User: My target is a protein adenylyltransferase, with this sequence: MADAAEEQALSRARILARLRAHRQTLAEEFSVAELALFGSVARGEPEAGSDIDLMVVLSRPLGWDIVLLRDYLESLLGAPVDLVVRGGMERRPALWDRVSRELVYV

My starting design is a 72-residue minibinder: SSLASLLRVAKRFLENPGALRKSEKLLAKQYGDPPPDDPDPEARRRFEANVERDQRALDRAIVEYLELRRQQ

Co-folded model of the target and the binder:
Amino acid sequence: MADAAEEQALSRARILARLRAHRQTLAEEFSVAELALFGSVARGEPEAGSDIDLMVVLSRPLGWDIVLLRDYLESLLGAPVDLVVRGGMERRPALWDRVSRELVYV
Amino acid sequence: SSLASLLRVAKRFLENPGALRKSEKLLAKQYGDPPPDDPDPEARRRFEANVERDQRALDRAIVEYLELRRQQ
Repeated sequence: MADAAEEQALSRARILARLRAHRQTLAEEFSVAELALFGSVARGEPEAGSDIDLMVVLSRPLGWDIVLLRDYLESLLGAPVDLVVRGGMERRPALWDRVSRELVYV
Repeated sequence: SSLASLLRVAKRFLENPGALRKSEKLLAKQYGDPPPDDPDPEARRRFEANVERDQRALDRAIVEYLELRRQQ
């Protein structure tokens, strides 16, 4: 068994690979202009039971289809997703300063 | 949103009502919930109109979904 740090790095890599493999669907069907991982998974420190934190920029509003986007991402990744829109984060300068340093773009 | 996608959302919330509050927050963030001190006096009105429009669309979809389910 790989040690915990190596397994965590492989877990992040698997998440990124899955997201990148579906990047065209995200753009075309869900209007995703930008997508990035942040939080514990981006830092290589995932915790059991915690959500995968994703930041999204939408090229146009989805209305309630944003719930279908979250569902799609959860199905793709096999784990709960905490989906955050960039505009909301930018209105919180201290939060944005912290998160922007750890973003891993898809 | 198409009627088909709204029906899928309606079904999701009827099957998992606990998810609605988190999903309402996600919907609101999409339109940029203005802070109380936003200098644009129309920002809150536009935000509320967008949210209300989407809420009404979901309400209609819930009714339609329940009607379709009753006929099965």

What site does it cover?

Advisor: The site centres on a target helix carrying hydrophobic Trp64, Ile66, Val67 and Leu68 among charged Asp65, Arg70 and Asp71. Beside it lie the target's Pro61–Gly63 loop and a stretch from Leu83 to Arg92. All structures and binding effects here are computed with a model rather than measured.

User: I'm thinking about Tyr31Phe for the binder. Worth it?

Advisor: Probably not; binding is predicted to fall. Tyr31, on the binder's second helix, rests against target Pro61, while phenylalanine finds no lasting contact. The hydroxyl may help position the ring. The starting sequence remains the working design.

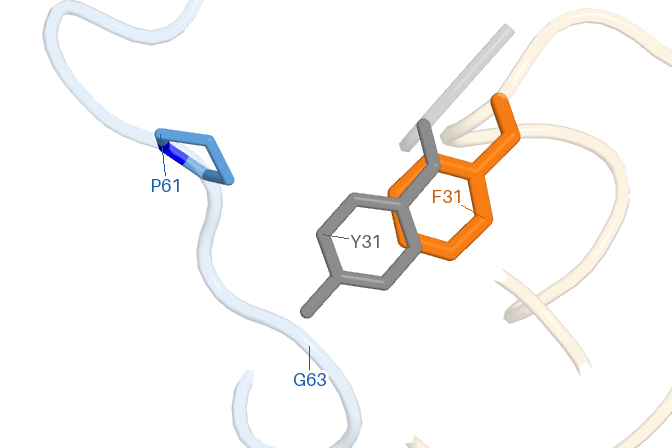
Binder Tyr31Phe near target Pro61 and Gly63, with the old side chain gray, the new one orange and target residues blue. Only one of the repeated predictions is pictured each time, with dashes for its possible hydrogen bonds; only those that persist from model to model count as bonds in the text.

User: Tell me whether Leu6Glu leaves binding better or worse than in the working design.

Advisor: Neither; predicted binding is about equal. The first helix loses Leu6's contact with target Trp64, and binder Ser1 loses its hydrogen bonds. New contacts, including binder Leu20 against Trp64, may compensate. Leu6 stays.

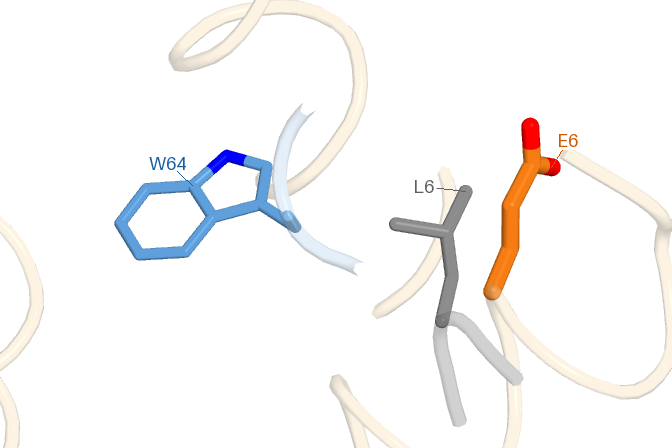
Binder Leu6Glu beside target Trp64.

User: Does Ser1Arg + Ser23Tyr cost us anything in binding?

Advisor: Yes, a loss is predicted. Binder Ser1 hydrogen-bonds to target Leu62 and Asp65, and binder Ser23 to target Arg70. In the mutant, arginine merely leans on Asp65 and tyrosine on target Val67. Trading hydrogen bonds for bulk may be the problem, though neither change is tested alone. Both are dropped.

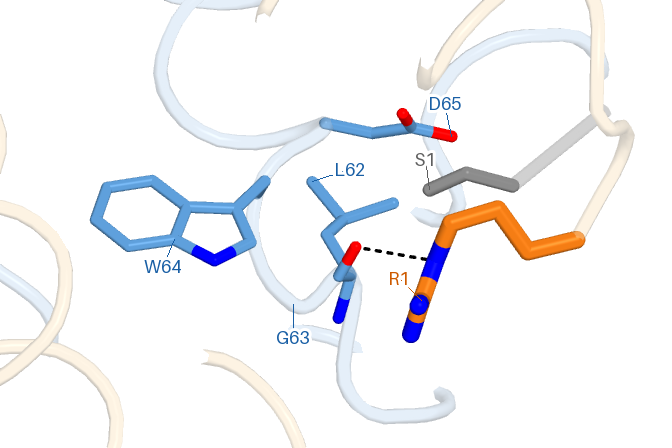
Binder Ser1Arg with target Leu62, Trp64 and Asp65.

User: True or false: Leu26Val would boost affinity.

Advisor: False; predicted affinity goes down. From the second helix, Leu26 reaches target Ile66, Arg70 and Leu83. Valine keeps only Ile66 and is probably too short to fill the space.

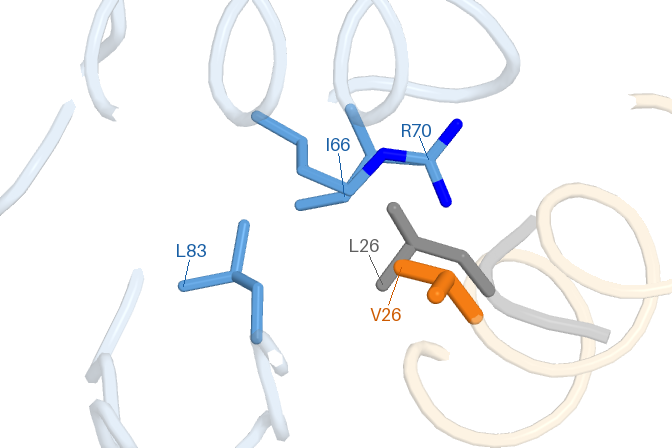
Binder Leu26Val with target Ile66, Arg70 and Leu83.

User: How would you describe the impact of Leu26Phe?

Advisor: Negative, according to the prediction. Phenylalanine keeps leucine's partners and adds target Val67, so the contacts don't explain the loss. With smaller and larger side chains both faring worse, shape may matter most here. Leu26 stays.

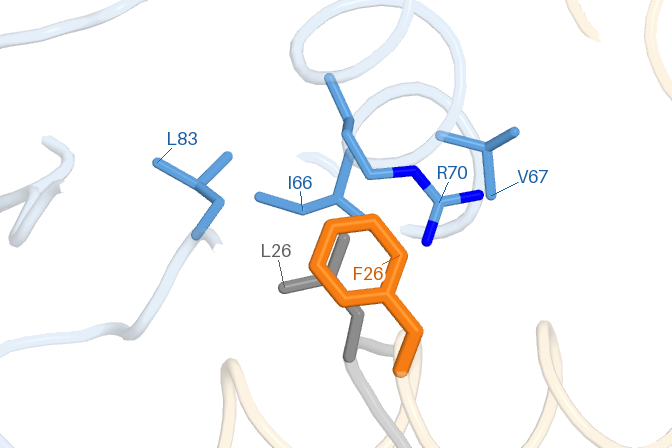
Binder Leu26Phe with target Ile66, Val67, Arg70 and Leu83.

User: If Gln30Arg were made, would you call the result a stronger or weaker binder?

Advisor: Much weaker, as modelled. Gln30, on the second helix, nestles among target Leu58, Pro61 and Ile66 and hydrogen-bonds to the backbone of target Leu62 and Gly63. The mutant cannot be placed reliably, so its contacts are unknown. A long, charged side chain plausibly fits badly where the neutral amide sits.

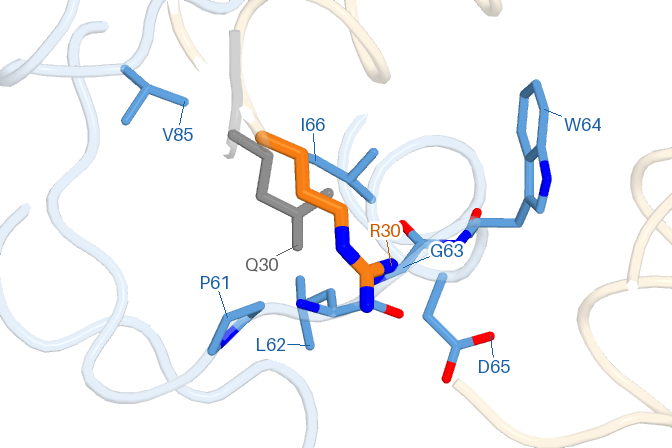
Binder Gln30Arg, overlaid on the earlier design's pose, near target Leu62, Gly63 and Ile66.

User: Is Arg12Met + Lys29Phe worth making?

Advisor: Probably, yes. A gain in binding is predicted. On the first helix, Met12 keeps arginine's contact with target Val67, giving up a salt bridge to target Asp71 but also removing a positive charge near target Arg70. On the second, Lys29 only grazes target Val85, whereas Phe29 lies against target Val84, Gly88 and Arg92, its backbone hydrogen-bonding to that of Gly88. The adjoining binder loop also gains hydrogen bonds to target Arg91 and Arg92. Less repulsion and broader packing could both contribute. This mutant becomes the working design.

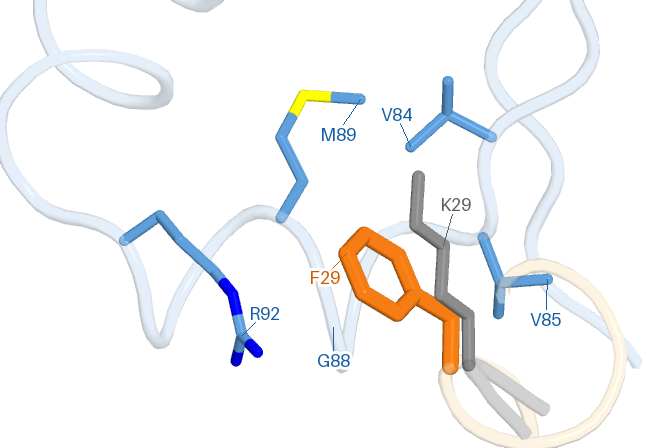
Binder Lys29Phe with target Val84, Val85, Gly88 and Arg92.

User: Does Leu20Gln leave it binding better or worse?

Advisor: Better, by prediction. Leu20, on the second helix, sits against target Trp64, which glutamine hardly reaches, while binder Asp33 gains contact with target Arg92. The position may suit a polar side chain, but the contacts offer no clear explanation. Gln20 is carried forward.

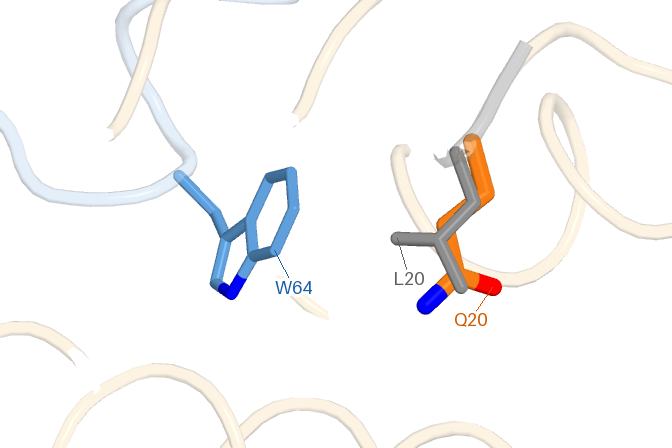
Binder Leu20Gln beside target Trp64.

User: Would Leu6Phe + Gln30Ile cost us any binding?

Advisor: Yes, a large loss is predicted, and no dependable bound arrangement emerges. Isoleucine's side chain cannot make glutamine's hydrogen bonds to the target loop, which is a plausible cause, but extra bulk at binder position 6 could also matter. Neither is kept.

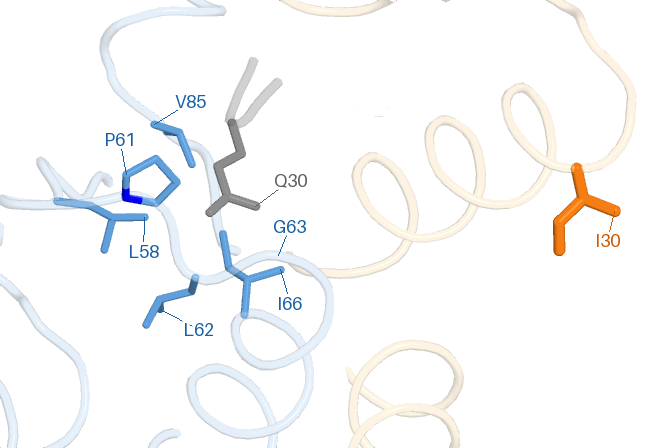
Binder Gln30Ile, overlaid on the earlier design's pose, near target Leu58, Leu62, Gly63 and Ile66.

User: True or false: Leu27Phe would raise affinity.

Advisor: True, computed affinity goes up. Both side chains reach from the second helix to target Gly63 and Trp64, but a flat aromatic ring may cover that surface better. Other contacts shift both ways: binder Val9 gains target Val67 and binder Gln20 gains Trp64, while binder Leu6 leaves Trp64. Phe27 joins the working design.

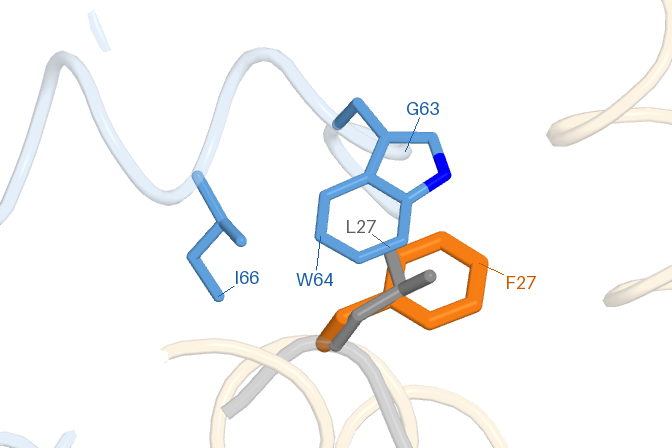
Binder Leu27Phe with target Gly63, Trp64 and Ile66.

User: What impact would Asp38Gln have on binding?

Advisor: A negative one is expected. Asp38, in the binder's loop, forms a salt bridge with target Arg91, and neutral glutamine holds no stable contact. Binder Phe29 and Asp33 also lose backbone hydrogen bonds to the target, suggesting that the charge pair steadies this whole edge. Asp38 stays.

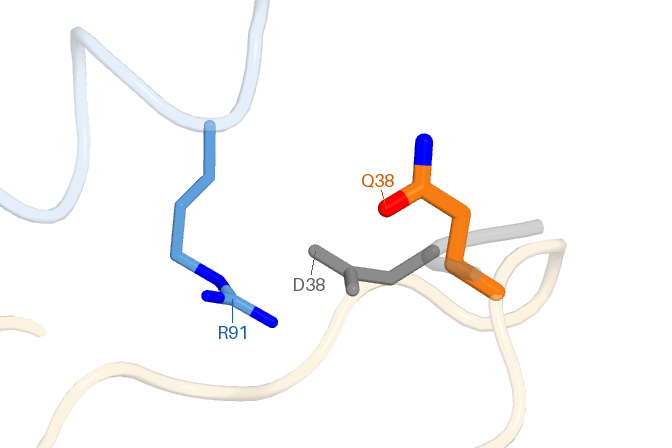
Binder Asp38Gln near target Arg91.

User: With Phe27Gln, would the binder be stronger or weaker?

Advisor: Far weaker, the model predicts. Glutamine still meets target Trp64 but loses Gly63, and the contacts that binder Val9 and Gln20 gained alongside Phe27 disappear. A flexible polar side chain seems a poor substitute for the ring.

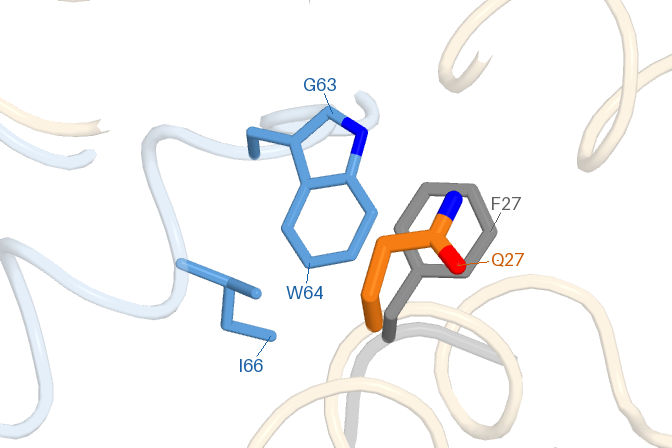
Binder Phe27Gln with target Gly63, Trp64 and Ile66.

User: I'm considering Phe27Trp. Worth it?

Advisor: Probably not; binding is predicted to fall sharply. Tryptophan touches target Gly63 and Trp64 just as phenylalanine does, so lost contacts don't account for it. The larger ring may simply fit less well. Phe27 stays.

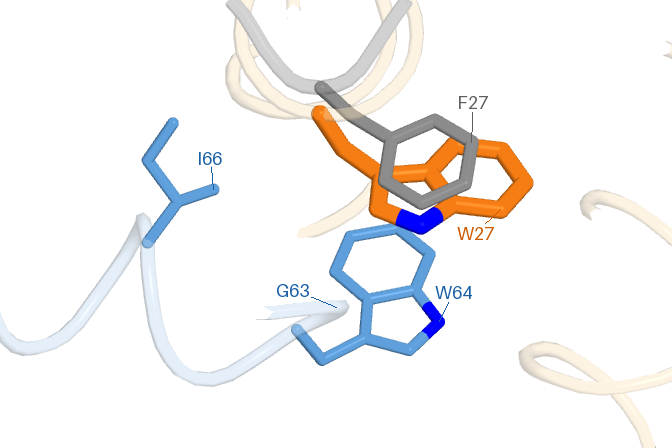
Binder Phe27Trp with target Gly63, Trp64 and Ile66.

User: Tell me whether Met12Leu + Gln30Glu binds better or worse than the working design.

Advisor: Much worse, in the prediction. Leu12 only brushes target Val67, where methionine makes steady contact. Glu30 keeps the modelled hydrogen bonds to the target loop but loses target Ile66. A negative charge near backbone carbonyls may be costly, although the two effects cannot be separated. Both changes are dropped.

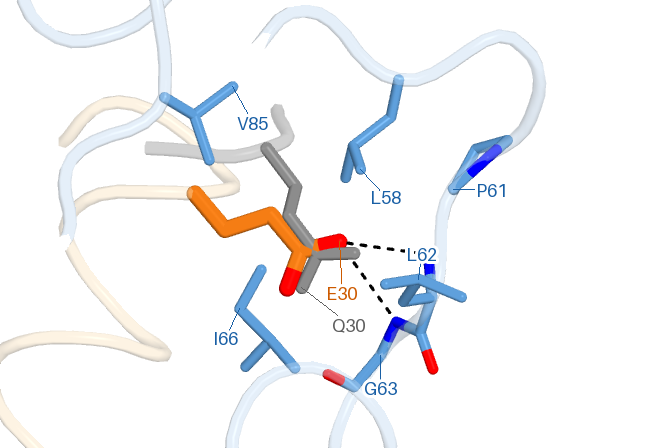
Binder Gln30Glu with target Leu58, Leu62, Gly63 and Ile66.

User: Is there any binding cost to Phe29Leu + Gln30Tyr?

Advisor: Yes, a large one is predicted. In the working design, Phe29 spans target Val84, Val85, Gly88, Met89 and Arg92; leucine retains only Val84 and loses the backbone hydrogen bond. Tyr30 still bonds to the target loop, but binder Tyr31 leaves target Pro61. Lost coverage at position 29 and crowding at 30 are both possible causes. The working design is unchanged.

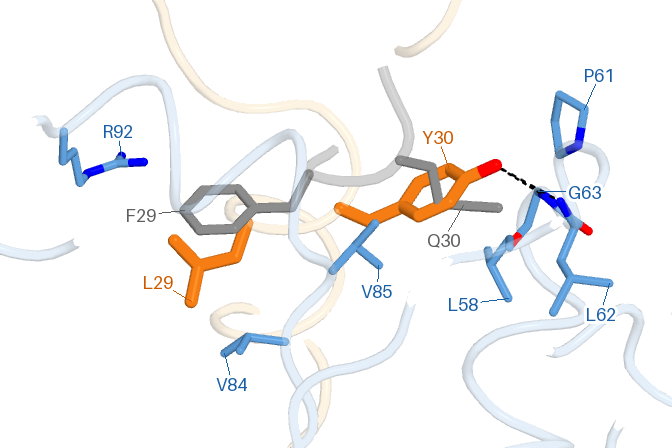
Binder Phe29Leu + Gln30Tyr with target Leu58, Gly63, Val84, Val85 and Arg92.

User: True or false: Val9Ile would boost affinity.

Advisor: False; modelled affinity drops. Val9, on the first helix, fits against target Trp64, Val67 and Leu68. Isoleucine loses Val67 despite being larger, perhaps because its extra carbon disturbs a close fit. Val9 stays.

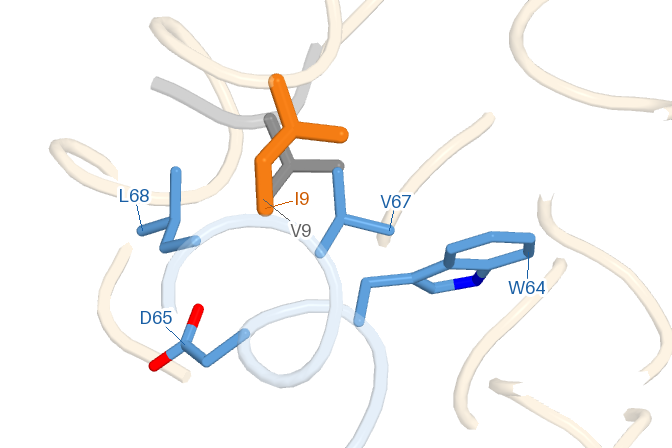
Binder Val9Ile with target Trp64, Val67 and Leu68.

User: How would you describe the effect of Asp33His?

Advisor: Most likely negative, going by the prediction. Histidine preserves this loop residue's backbone hydrogen bond to target Arg92 but loses the salt bridge, so the negative charge appears to matter. Asp33 stays.

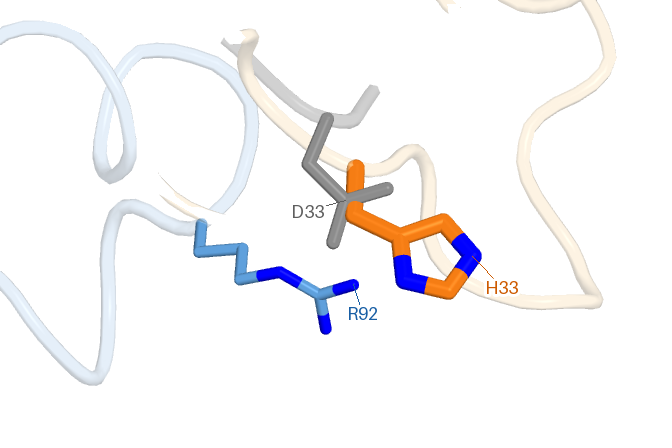
Binder Asp33His beside target Arg92.

User: Which design comes out best, and what does this target want?

Advisor: The best carries Arg12Met + Leu20Gln + Leu27Phe + Lys29Phe. It is predicted to bind far better than the start, with a confidently modelled interface. Its sequence is: SSLASLLRVAKMFLENPGAQRKSEKLFAFQYGDPPPDDPDPEARRRFEANVERDQRALDRAIVEYLELRRQQ

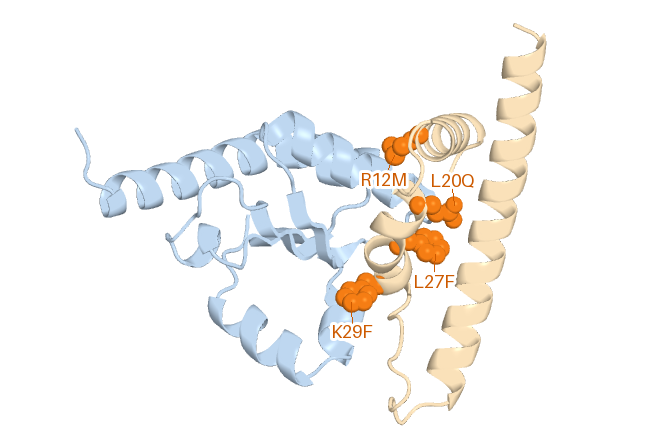
The final complex, with the target pale blue, the binder pale orange and side chains that differ from the start as orange spheres.

The predictions favor an interface built on the binder's second helix: leucine at 26 against target Ile66 and Leu83, phenylalanine at 27 over target Gly63 and Trp64, and glutamine at 30 bonding to the target loop's backbone. Every mutant replacing Gln30 fares far worse, though only arginine is tested alone. Phenylalanine at 29 and methionine at 12 are favored as a pair, and glutamine is preferred to leucine at 20.

Around that core, they favor a compact valine at binder position 9, tyrosine at 31, and aspartates at 33 and 38 facing target Arg92 and Arg91. They argue against removing those negative charges, replacing the binder's Ser1 and Ser23 together with bulky residues, or assuming that bigger packs better: Ile9, Phe26 and Trp27 in the binder all lower predicted binding.